# Nanobody mutations against a bacterial DUF4314 protein

The target is a bacterial DUF4314 domain-containing protein.

Target sequence: MKYPNKDYIEHLRRKYPPGTRLQLGCMEDEFPVPPGSMGTVECIDDAGQIHMNWDCGRSLALIPGVDSFSRLPVPKEKDGDAR

Starting nanobody, numbered sequentially along the chain: EVQLLESGGGEVQPGGSLRLSCAASGFTFSDSVMSWYRQAPGKQREWVSTISPSGIPMYAESVKGRFTISRDNAKNTLYLQMSSLRAEDTAVYYCAAAEQSGRRQKPREPSGYDYWGQGTLVTVKP

Predicted complex (target, then binder):
């Protein structure tokens, strides 16, 4: 597995800073977080995964380009890139 | 044969410091996510800290500002510097490793780790 380049990782960190609220669409996993679950971004790792503090207490990371999720609105920022 | 061998545990007074080490062999340490977990008697194993292959740390809220995770990839060794220790930090501390393979990361879930050490006991006296 290749790691994403450093510029892409920094792009993800700017797009999903700590505190960003996300809602899961779906993920494939043996024990997934349920579809529609909400959580808060903790950080972006070196592999480009988004580490989450899920409201349900789980810690499963999101994989951009694989999992579906959307950004929830925040009072002072536009949510422009959720897919 | 994979081995993770913790050391550095012991008895310490409140407010004291200890440094734990975890010597690793049998897998590619420099490509692995490394974590510390702890387990107090009668409790479930609790996540303490995680460090990425390149050295990016994450910490449980209960230890932020008091514990520092680090790694030496040349020596295949993981460290946990513990300071300002409290009675609640008394536990057996475990080293855990997950080889990077494109898998979904689950740092606070023990099922996310391939290998575990035997543990080293840290006792903070009342």
């Amino acid at each position: 597995m290749k790691y994403p380049n450093k510029d892409y990782i920094e792009h993800l960190r700017r797009k999903y800073p700590p505190g960003t609220r996300l809602q899961l669409g779906c993920m494939e996993d043996e024990f997934p977080v349920p579809p529609g679950s909400m959580g808060t971004v903790e950080c972006i790792d070196d592999a480009g995964q988004i580490h989450m503090n899920w409201d349900c207490g789980r810690s499963l990371a999101l994989i951009p380009g694989v999992d579906s999720f959307s950004r929830l609105p925040v009072p002072k920022e536009k949510d422009g890139d959720a897919r | 044969e994979v081995q993770l061998l913790e050391s550095g545990g012991g008895e310490v007074q409140p407010g004291g410091s200890l440094r734990l080490s975890c010597a690793a062999s049998g897998f590619t340490f420099s490509d692995s996510v490394m974590s510390w977990y702890r387990q107090a008697p009668g409790k479930q194993r609790e996540w303490v800290s995680t460090i990425s292959p390149s050295g990016i740390p994450m910490y449980a809220e209960s230890v932020k500002g008091r514990f520092t995770i680090s790694r030496d990839n040349a020596k295949n060794t993981l460290y946990l510097q513990m300071s300002s220790l409290r009675a609640e930090d008394t536990a057996v501390y475990y080293c855990a490793a997950a080889e990077q393979s494109g898998r979904r990361q689950k740092p606070r879930e023990p099922s996310g780790y391939d290998y575990w050490g035997q543990g080293t006991l840290v006792t903070v006296k009342p």

Every structure and outcome here is a computational prediction, with nothing measured in a lab.

## 1. S54Y/Q105L

Q: The binder's S54, in CDR2, hydrogen-bonds to target D46. Its Q105, in CDR3, rests against target Q49 and H51 and makes backbone hydrogen bonds to Q49 and A61. What does S54Y/Q105L do?

A: The candidate ranks worse, with no reliable placement on the target. Either lost polar side chain could be responsible. The starting sequence remains the working design.

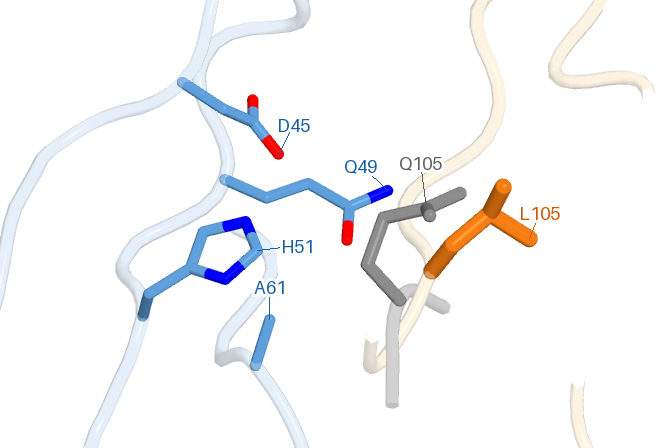
Q105L laid onto the earlier pose, with the old side chain gray, the new one orange and target D45, Q49, H51 and A61 blue. In every panel, a dashed line is a polar contact in that particular model; some don't hold up in repeat predictions, and the text doesn't count them.

## 2. S101L

Q: S101 in CDR3 only grazes target M1. How does S101L fare?

A: Computed binding goes up. Leucine lies against target M1, K2, Y3 and A47, and binder P107 gains contact with target S59. The larger nonpolar side chain probably covers surface that serine leaves exposed. S101L joins the working design.

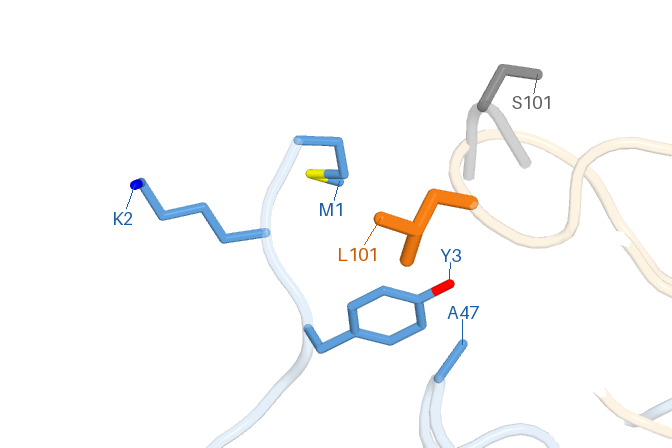
S101L beside target M1, K2, Y3 and A47.

## 3. M58F/K106L

Q: M58 in CDR2 brushes target E42, while K106 in CDR3 forms a salt bridge with target D29 and leans on L60. What follows from M58F/K106L?

A: The modelled interface deteriorates sharply, leaving no dependable pose, and the pair is dropped. Leucine cannot form the salt bridge, though this candidate cannot separate the two mutations.

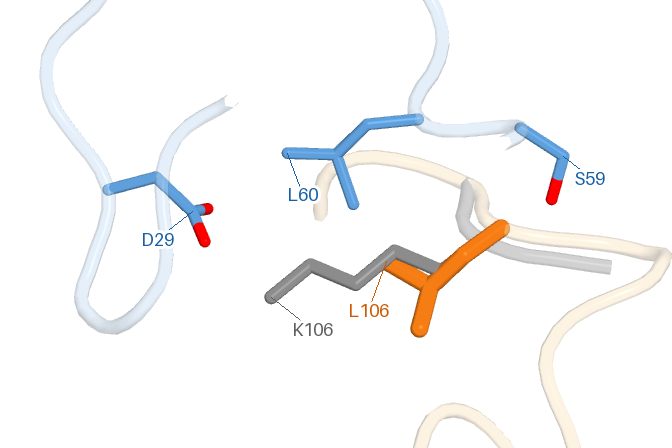
K106L with target D29, S59 and L60.

## 4. R103D

Q: R103 in CDR3 hydrogen-bonds to target Q49 through its backbone. What happens when R103D reverses its charge?

A: The candidate ranks far worse and its placement is uncertain, so R103 stays. A backbone contact does not explain this. Positive charge may help near a site rich in acidic residues.

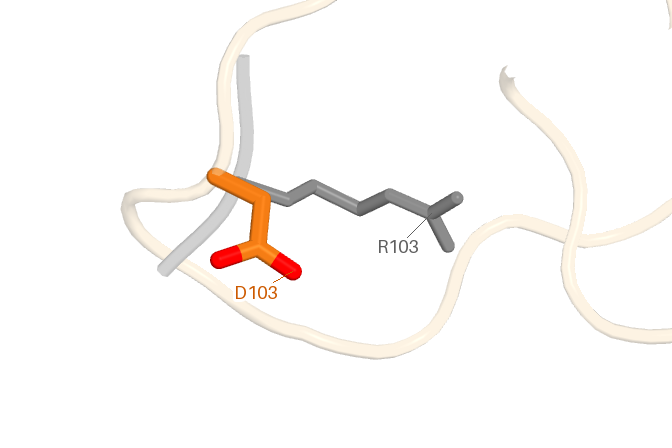
R103D, with no target residue close enough to be drawn.

## 5. K106L

Q: Binder K106 pairs with target D29 and touches L60. What does K106L do alone?

A: Computed binding goes down steeply, and no convincing pose emerges. Leucine could offer nonpolar contact to target L60, so the missing charge is the likelier cause. Lysine is retained.

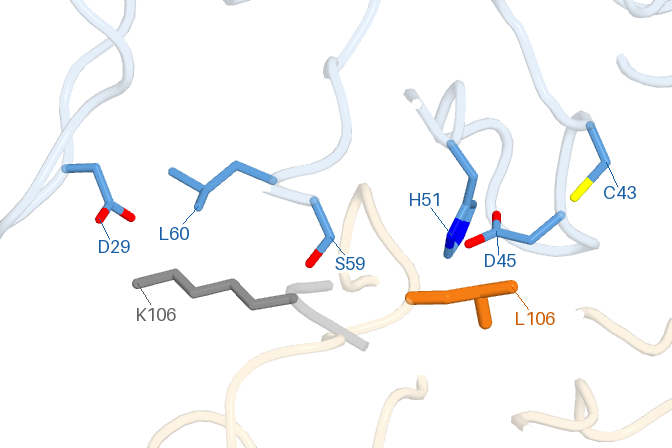
K106L laid onto the earlier pose, with target residues including D29, S59 and L60.

## 6. Q100I/R104M

Q: In CDR3, Q100 touches target A47. Binder R104 forms salt bridges with target D29 and D67, hydrogen-bonds to the backbones of E28 and A61, and lies against M27, L60 and I63. Where does Q100I/R104M rank?

A: It ranks far worse, without a trustworthy pose, and is set aside. Losing arginine's polar network is a plausible cause, but Q100I may contribute.

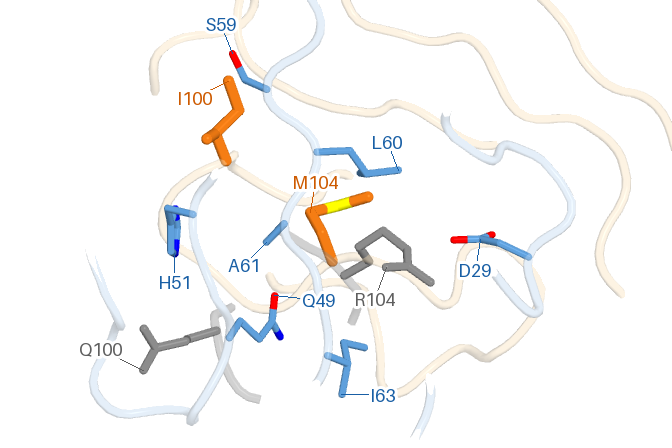
Q100I/R104M with target residues including D29, L60, A61 and I63.

## 7. Q105V

Q: Binder Q105 rests on target H51, and its backbone bonds to target Q49 and A61. What is the effect of Q105V?

A: The modelled interface deteriorates greatly, and the nanobody has no clear placement. Valine is short, branched and nonpolar, so it may fit poorly where glutamine reaches along target H51. Q105 stays.

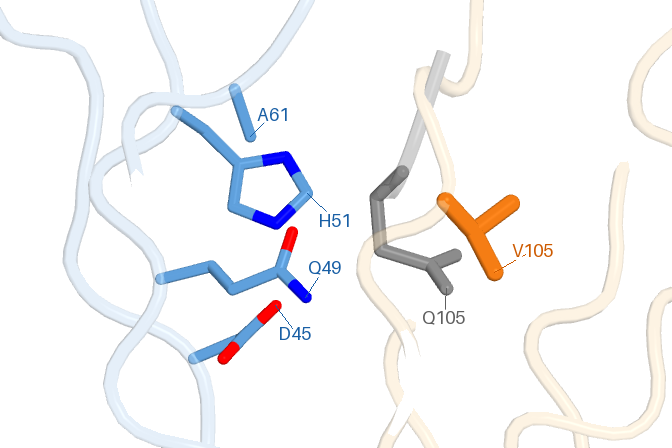
Q105V laid onto the earlier pose, near target D45, Q49, H51 and A61.

## 8. R104M

Q: Binder R104 links target D29 and D67 while lying against M27, L60 and I63. How does R104M fare by itself?

A: Computed binding goes down by a wide margin, with no credible pose, so arginine remains. Methionine is long and flexible but lacks charge and side-chain hydrogen-bond donors, suggesting that nonpolar contact is insufficient here.

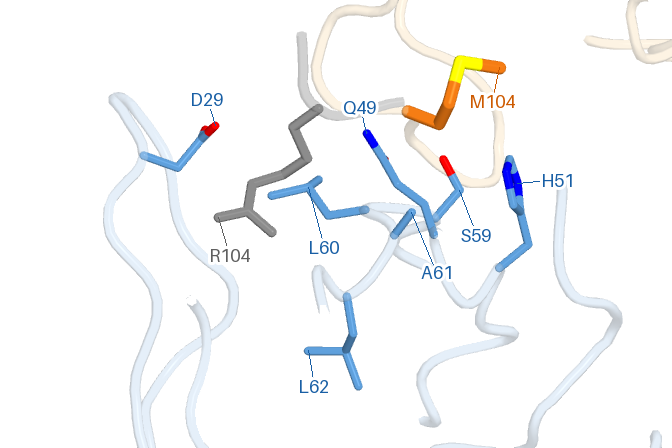
R104M laid onto the earlier pose, with target residues including D29, L60 and A61.

## 9. S52T

Q: S52 in CDR2 has no consistent contact with the target. What comes of adding a methyl group with S52T?

A: The candidate ranks better and becomes the working design. Threonine only skims target D45 and D46, which hardly explains the gain. It may help steady the loop.

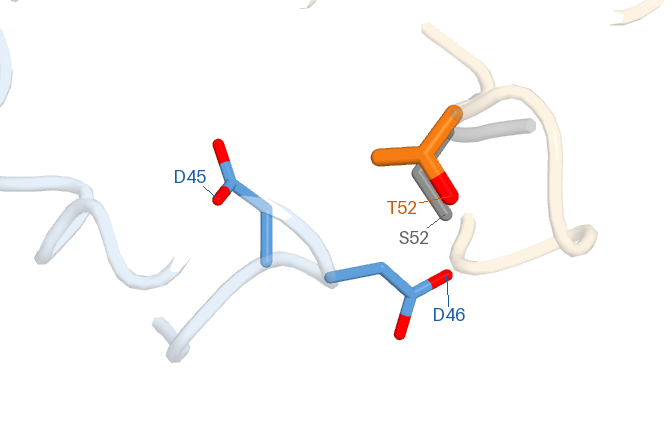
S52T near target D45 and D46.

## 10. K106N

Q: Binder K106 still meets target D29 and L60. What does a polar, neutral side chain do in K106N?

A: It ranks far worse, with the pose unresolved, and is discarded. Like leucine, asparagine is shorter than lysine and uncharged, which points to a need for positive charge within reach of target D29.

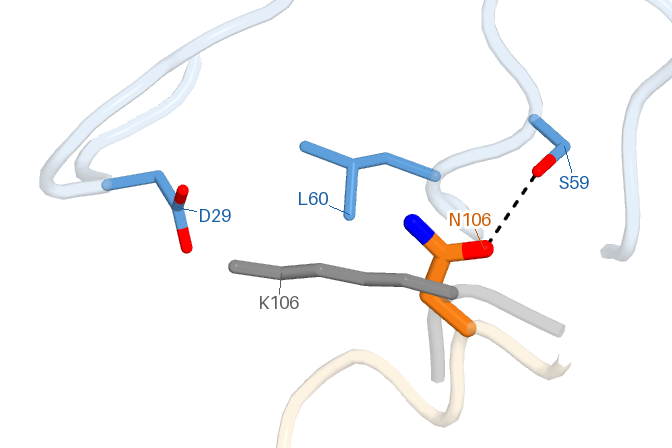
K106N with target D29, S59 and L60.

## 11. Q105Y

Q: Binder Q105 sits against target H51, with backbone bonds to Q49 and A61. How does the aromatic ring of Q105Y compare?

A: Computed binding goes down sharply, and no reliable arrangement is found. The ring may crowd a segment that must approach closely to make its backbone bonds. Glutamine is kept.

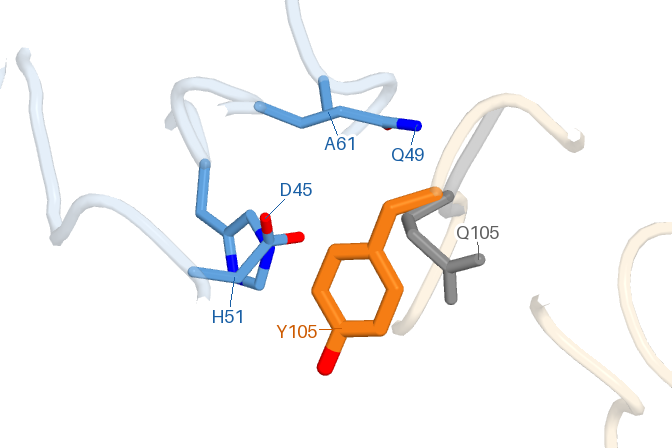
Q105Y with target D45, Q49, H51 and A61.

## 12. M58K/Q105K

Q: Binder M58 now contacts target E42, C43 and H51, and binder Q105 shares that histidine. What happens with M58K/Q105K?

A: The modelled interface deteriorates severely, with no settled pose, and neither mutation is kept. Burying charge beside target H51 could be costly, but the blame cannot be assigned to one lysine.

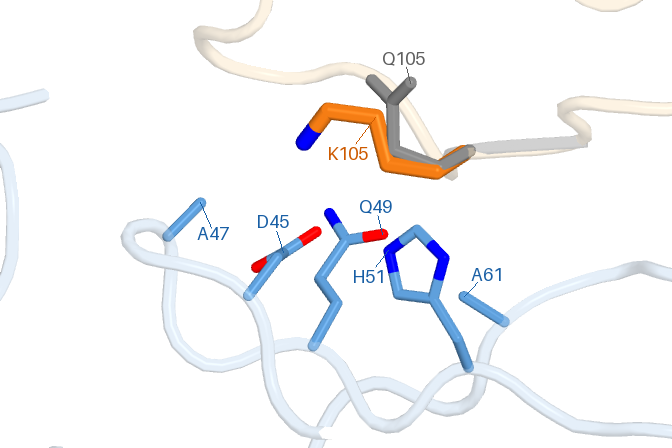
Q105K with target D45, A47, Q49, H51 and A61.

## 13. L101S

Q: Binder L101 covers target M1, K2, Y3 and A47. With S52T in place, what does the reversal L101S do?

A: The candidate ranks worse. Serine holds no lasting contact, and binder M58, Q100 and P107 lose interactions with target C43, Y3 and H51, respectively. Leucine seems to help seat the wider interface, and it stays.

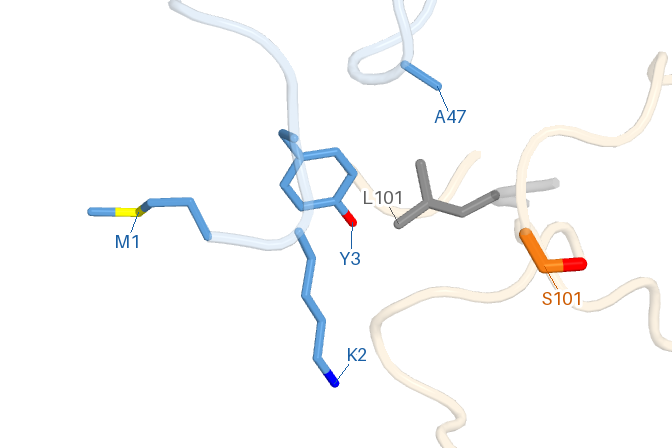
L101S beside target M1, K2, Y3 and A47.

## 14. Q100R/L101S

Q: Binder Q100 hydrogen-bonds to target Y3 and touches A47, both also contacted by binder L101. How does Q100R/L101S fare?

A: Computed binding goes down heavily, so the pair is rejected. Arginine finds no stable partner and serine merely brushes target A47 and Q49, although binder E109 gains a hydrogen bond to the target's S59 backbone. The drop exceeds that of L101S alone, suggesting that Q100R adds a cost.

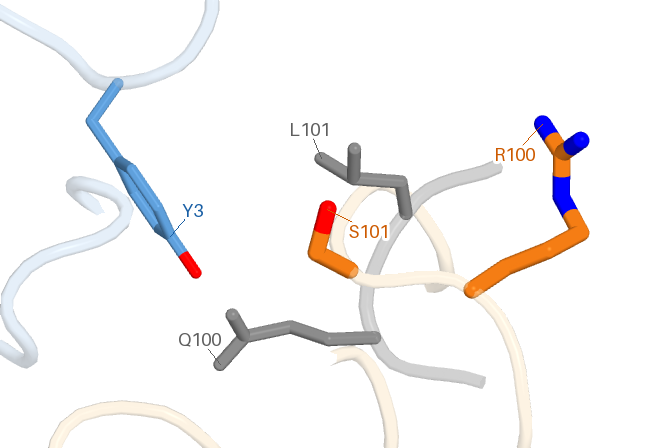
Q100R/L101S near target Y3, with the old binder laid onto the new pose.

## 15. P107L

Q: P107 in CDR3 nestles against target H51 and S59. What does P107L change?

A: The modelled interface deteriorates, and proline is retained. Leucine keeps contact with target H51 but not S59, while binder M58 loses the histidine. Binder R108 and E109 gain contacts with target N53 and S59, respectively. Leucine's longer reach may disturb the packing around target H51.

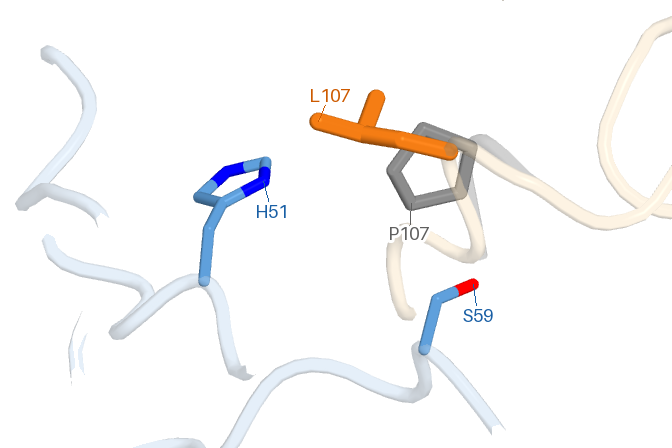
P107L with target H51 and S59.

## 16. K106R

Q: Binder K106 has its salt bridge to target D29 and its contact with L60. Where does K106R rank?

A: It ranks better and enters the working design. Arginine preserves both interactions, despite sitting near the like charge of target R58. Its broader charged group may engage target D29 more favorably, though no added contact accounts for the gain.

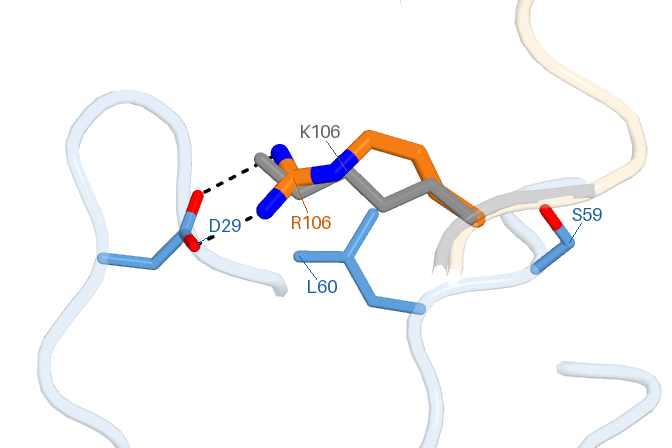
K106R with target D29, S59 and L60.

## 17. R103L

Q: Binder R103 bonds to target Q49 through its backbone. What is the result of the nonpolar mutation R103L?

A: Computed binding goes down a long way, so R103 stays. The backbone bond survives, binder D31 loses its hydrogen bond to target Y3, and binder Q100 trades packing against target D45 for a hydrogen bond. These shifts explain little. Since aspartate also fares badly, arginine may contribute through long-range attraction or loop shape.

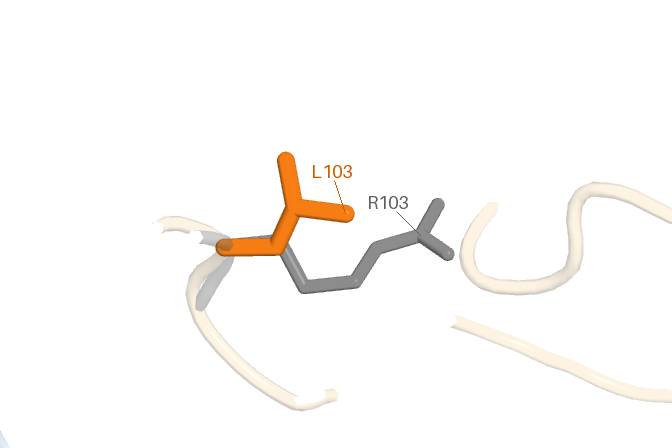
R103L, with no target residue near enough to be drawn.

## 18. D31Y/P107V

Q: D31 in CDR1 hydrogen-bonds to target Y3, and binder P107 touches target H51 and S59. What does D31Y/P107V do?

A: The modelled interface improves, and both mutations carry forward. Tyrosine lies against target Y3, and valine's backbone hydrogen-bonds to target S59. Binder Q100 shifts its packing from target D45 to Y3.

Aromatic contact may help. So may a compact residue with the backbone NH that proline lacks, although P107L suggests that an NH alone is not enough. Neither mutation can be credited separately.

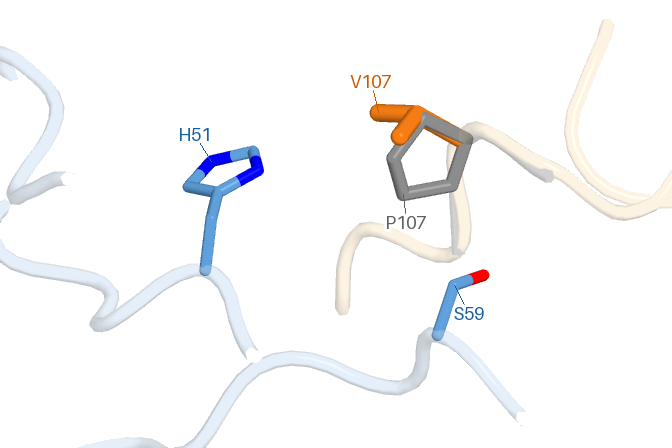
P107V with target H51 and S59.

## 19. S54Q/R104K

Q: Binder S54 hydrogen-bonds to target D46, while binder R104 engages target D29, D67 and the backbones of E28 and A61. How does S54Q/R104K compare?

A: The candidate ranks far worse, lacks a dependable pose and is dropped. Lysine keeps the charge but may not reproduce arginine's spread of hydrogen bonds. Equally, glutamine may be too long beside target D46.

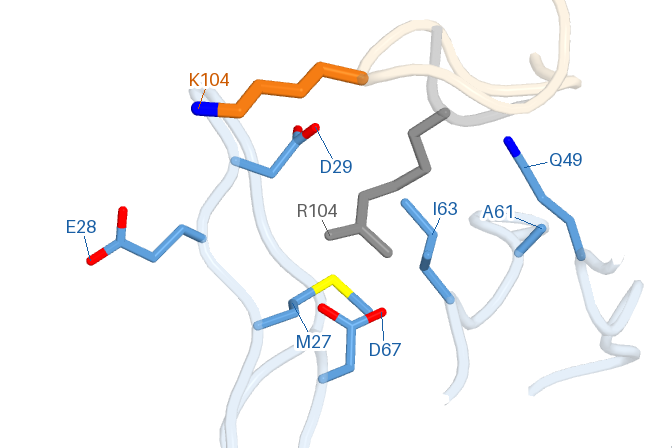
R104K laid onto the earlier pose, with target residues including E28, D29, A61 and D67.

## What the predictions favor

The best design carries D31Y/S52T/S101L/K106R/P107V. It ranks far better than the start, and its interface is predicted with confidence.

Final sequence: EVQLLESGGGEVQPGGSLRLSCAASGFTFSYSVMSWYRQAPGKQREWVSTITPSGIPMYAESVKGRFTISRDNAKNTLYLQMSSLRAEDTAVYYCAAAEQLGRRQRVREPSGYDYWGQGTLVTVKP

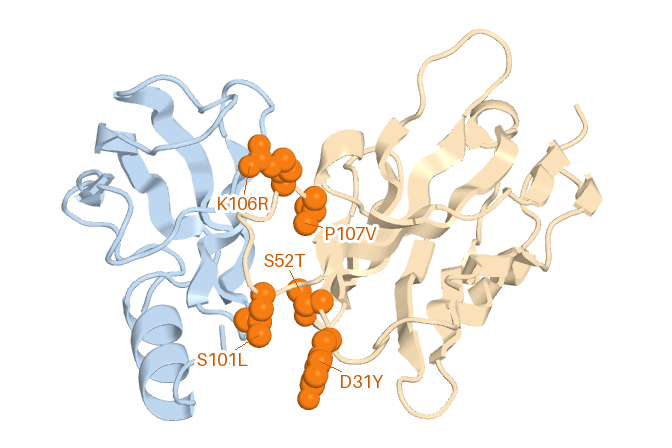
The final complex, with the target pale blue, the binder pale orange and side chains that differ from the start as orange spheres.

The predictions favor an interface carried mainly by CDR3. Binder R104 spans target D29 and D67, and position 106 needs a long, positive side chain for the same D29, with arginine ahead of lysine. The binder also does best with glutamine at 105, against target H51, and arginine at 103, despite that residue's sparse contacts. Binder R108 and E109 engage target N53 and G57 to S59, though neither is varied.

Around target Y3, the favored binder has leucine at 101 and glutamine at 100, with tyrosine at 31 supported only together with valine at 107. In CDR2, threonine is preferred to serine at 52. Binder S54 and M58 contact the target but change only in paired mutations, so their own requirements remain uncertain.

The changes to avoid in the binder, by these predictions, are removing positive charge at 103, 104 or 106, placing valine or tyrosine at 105, shrinking 101 to serine, and putting leucine at 107.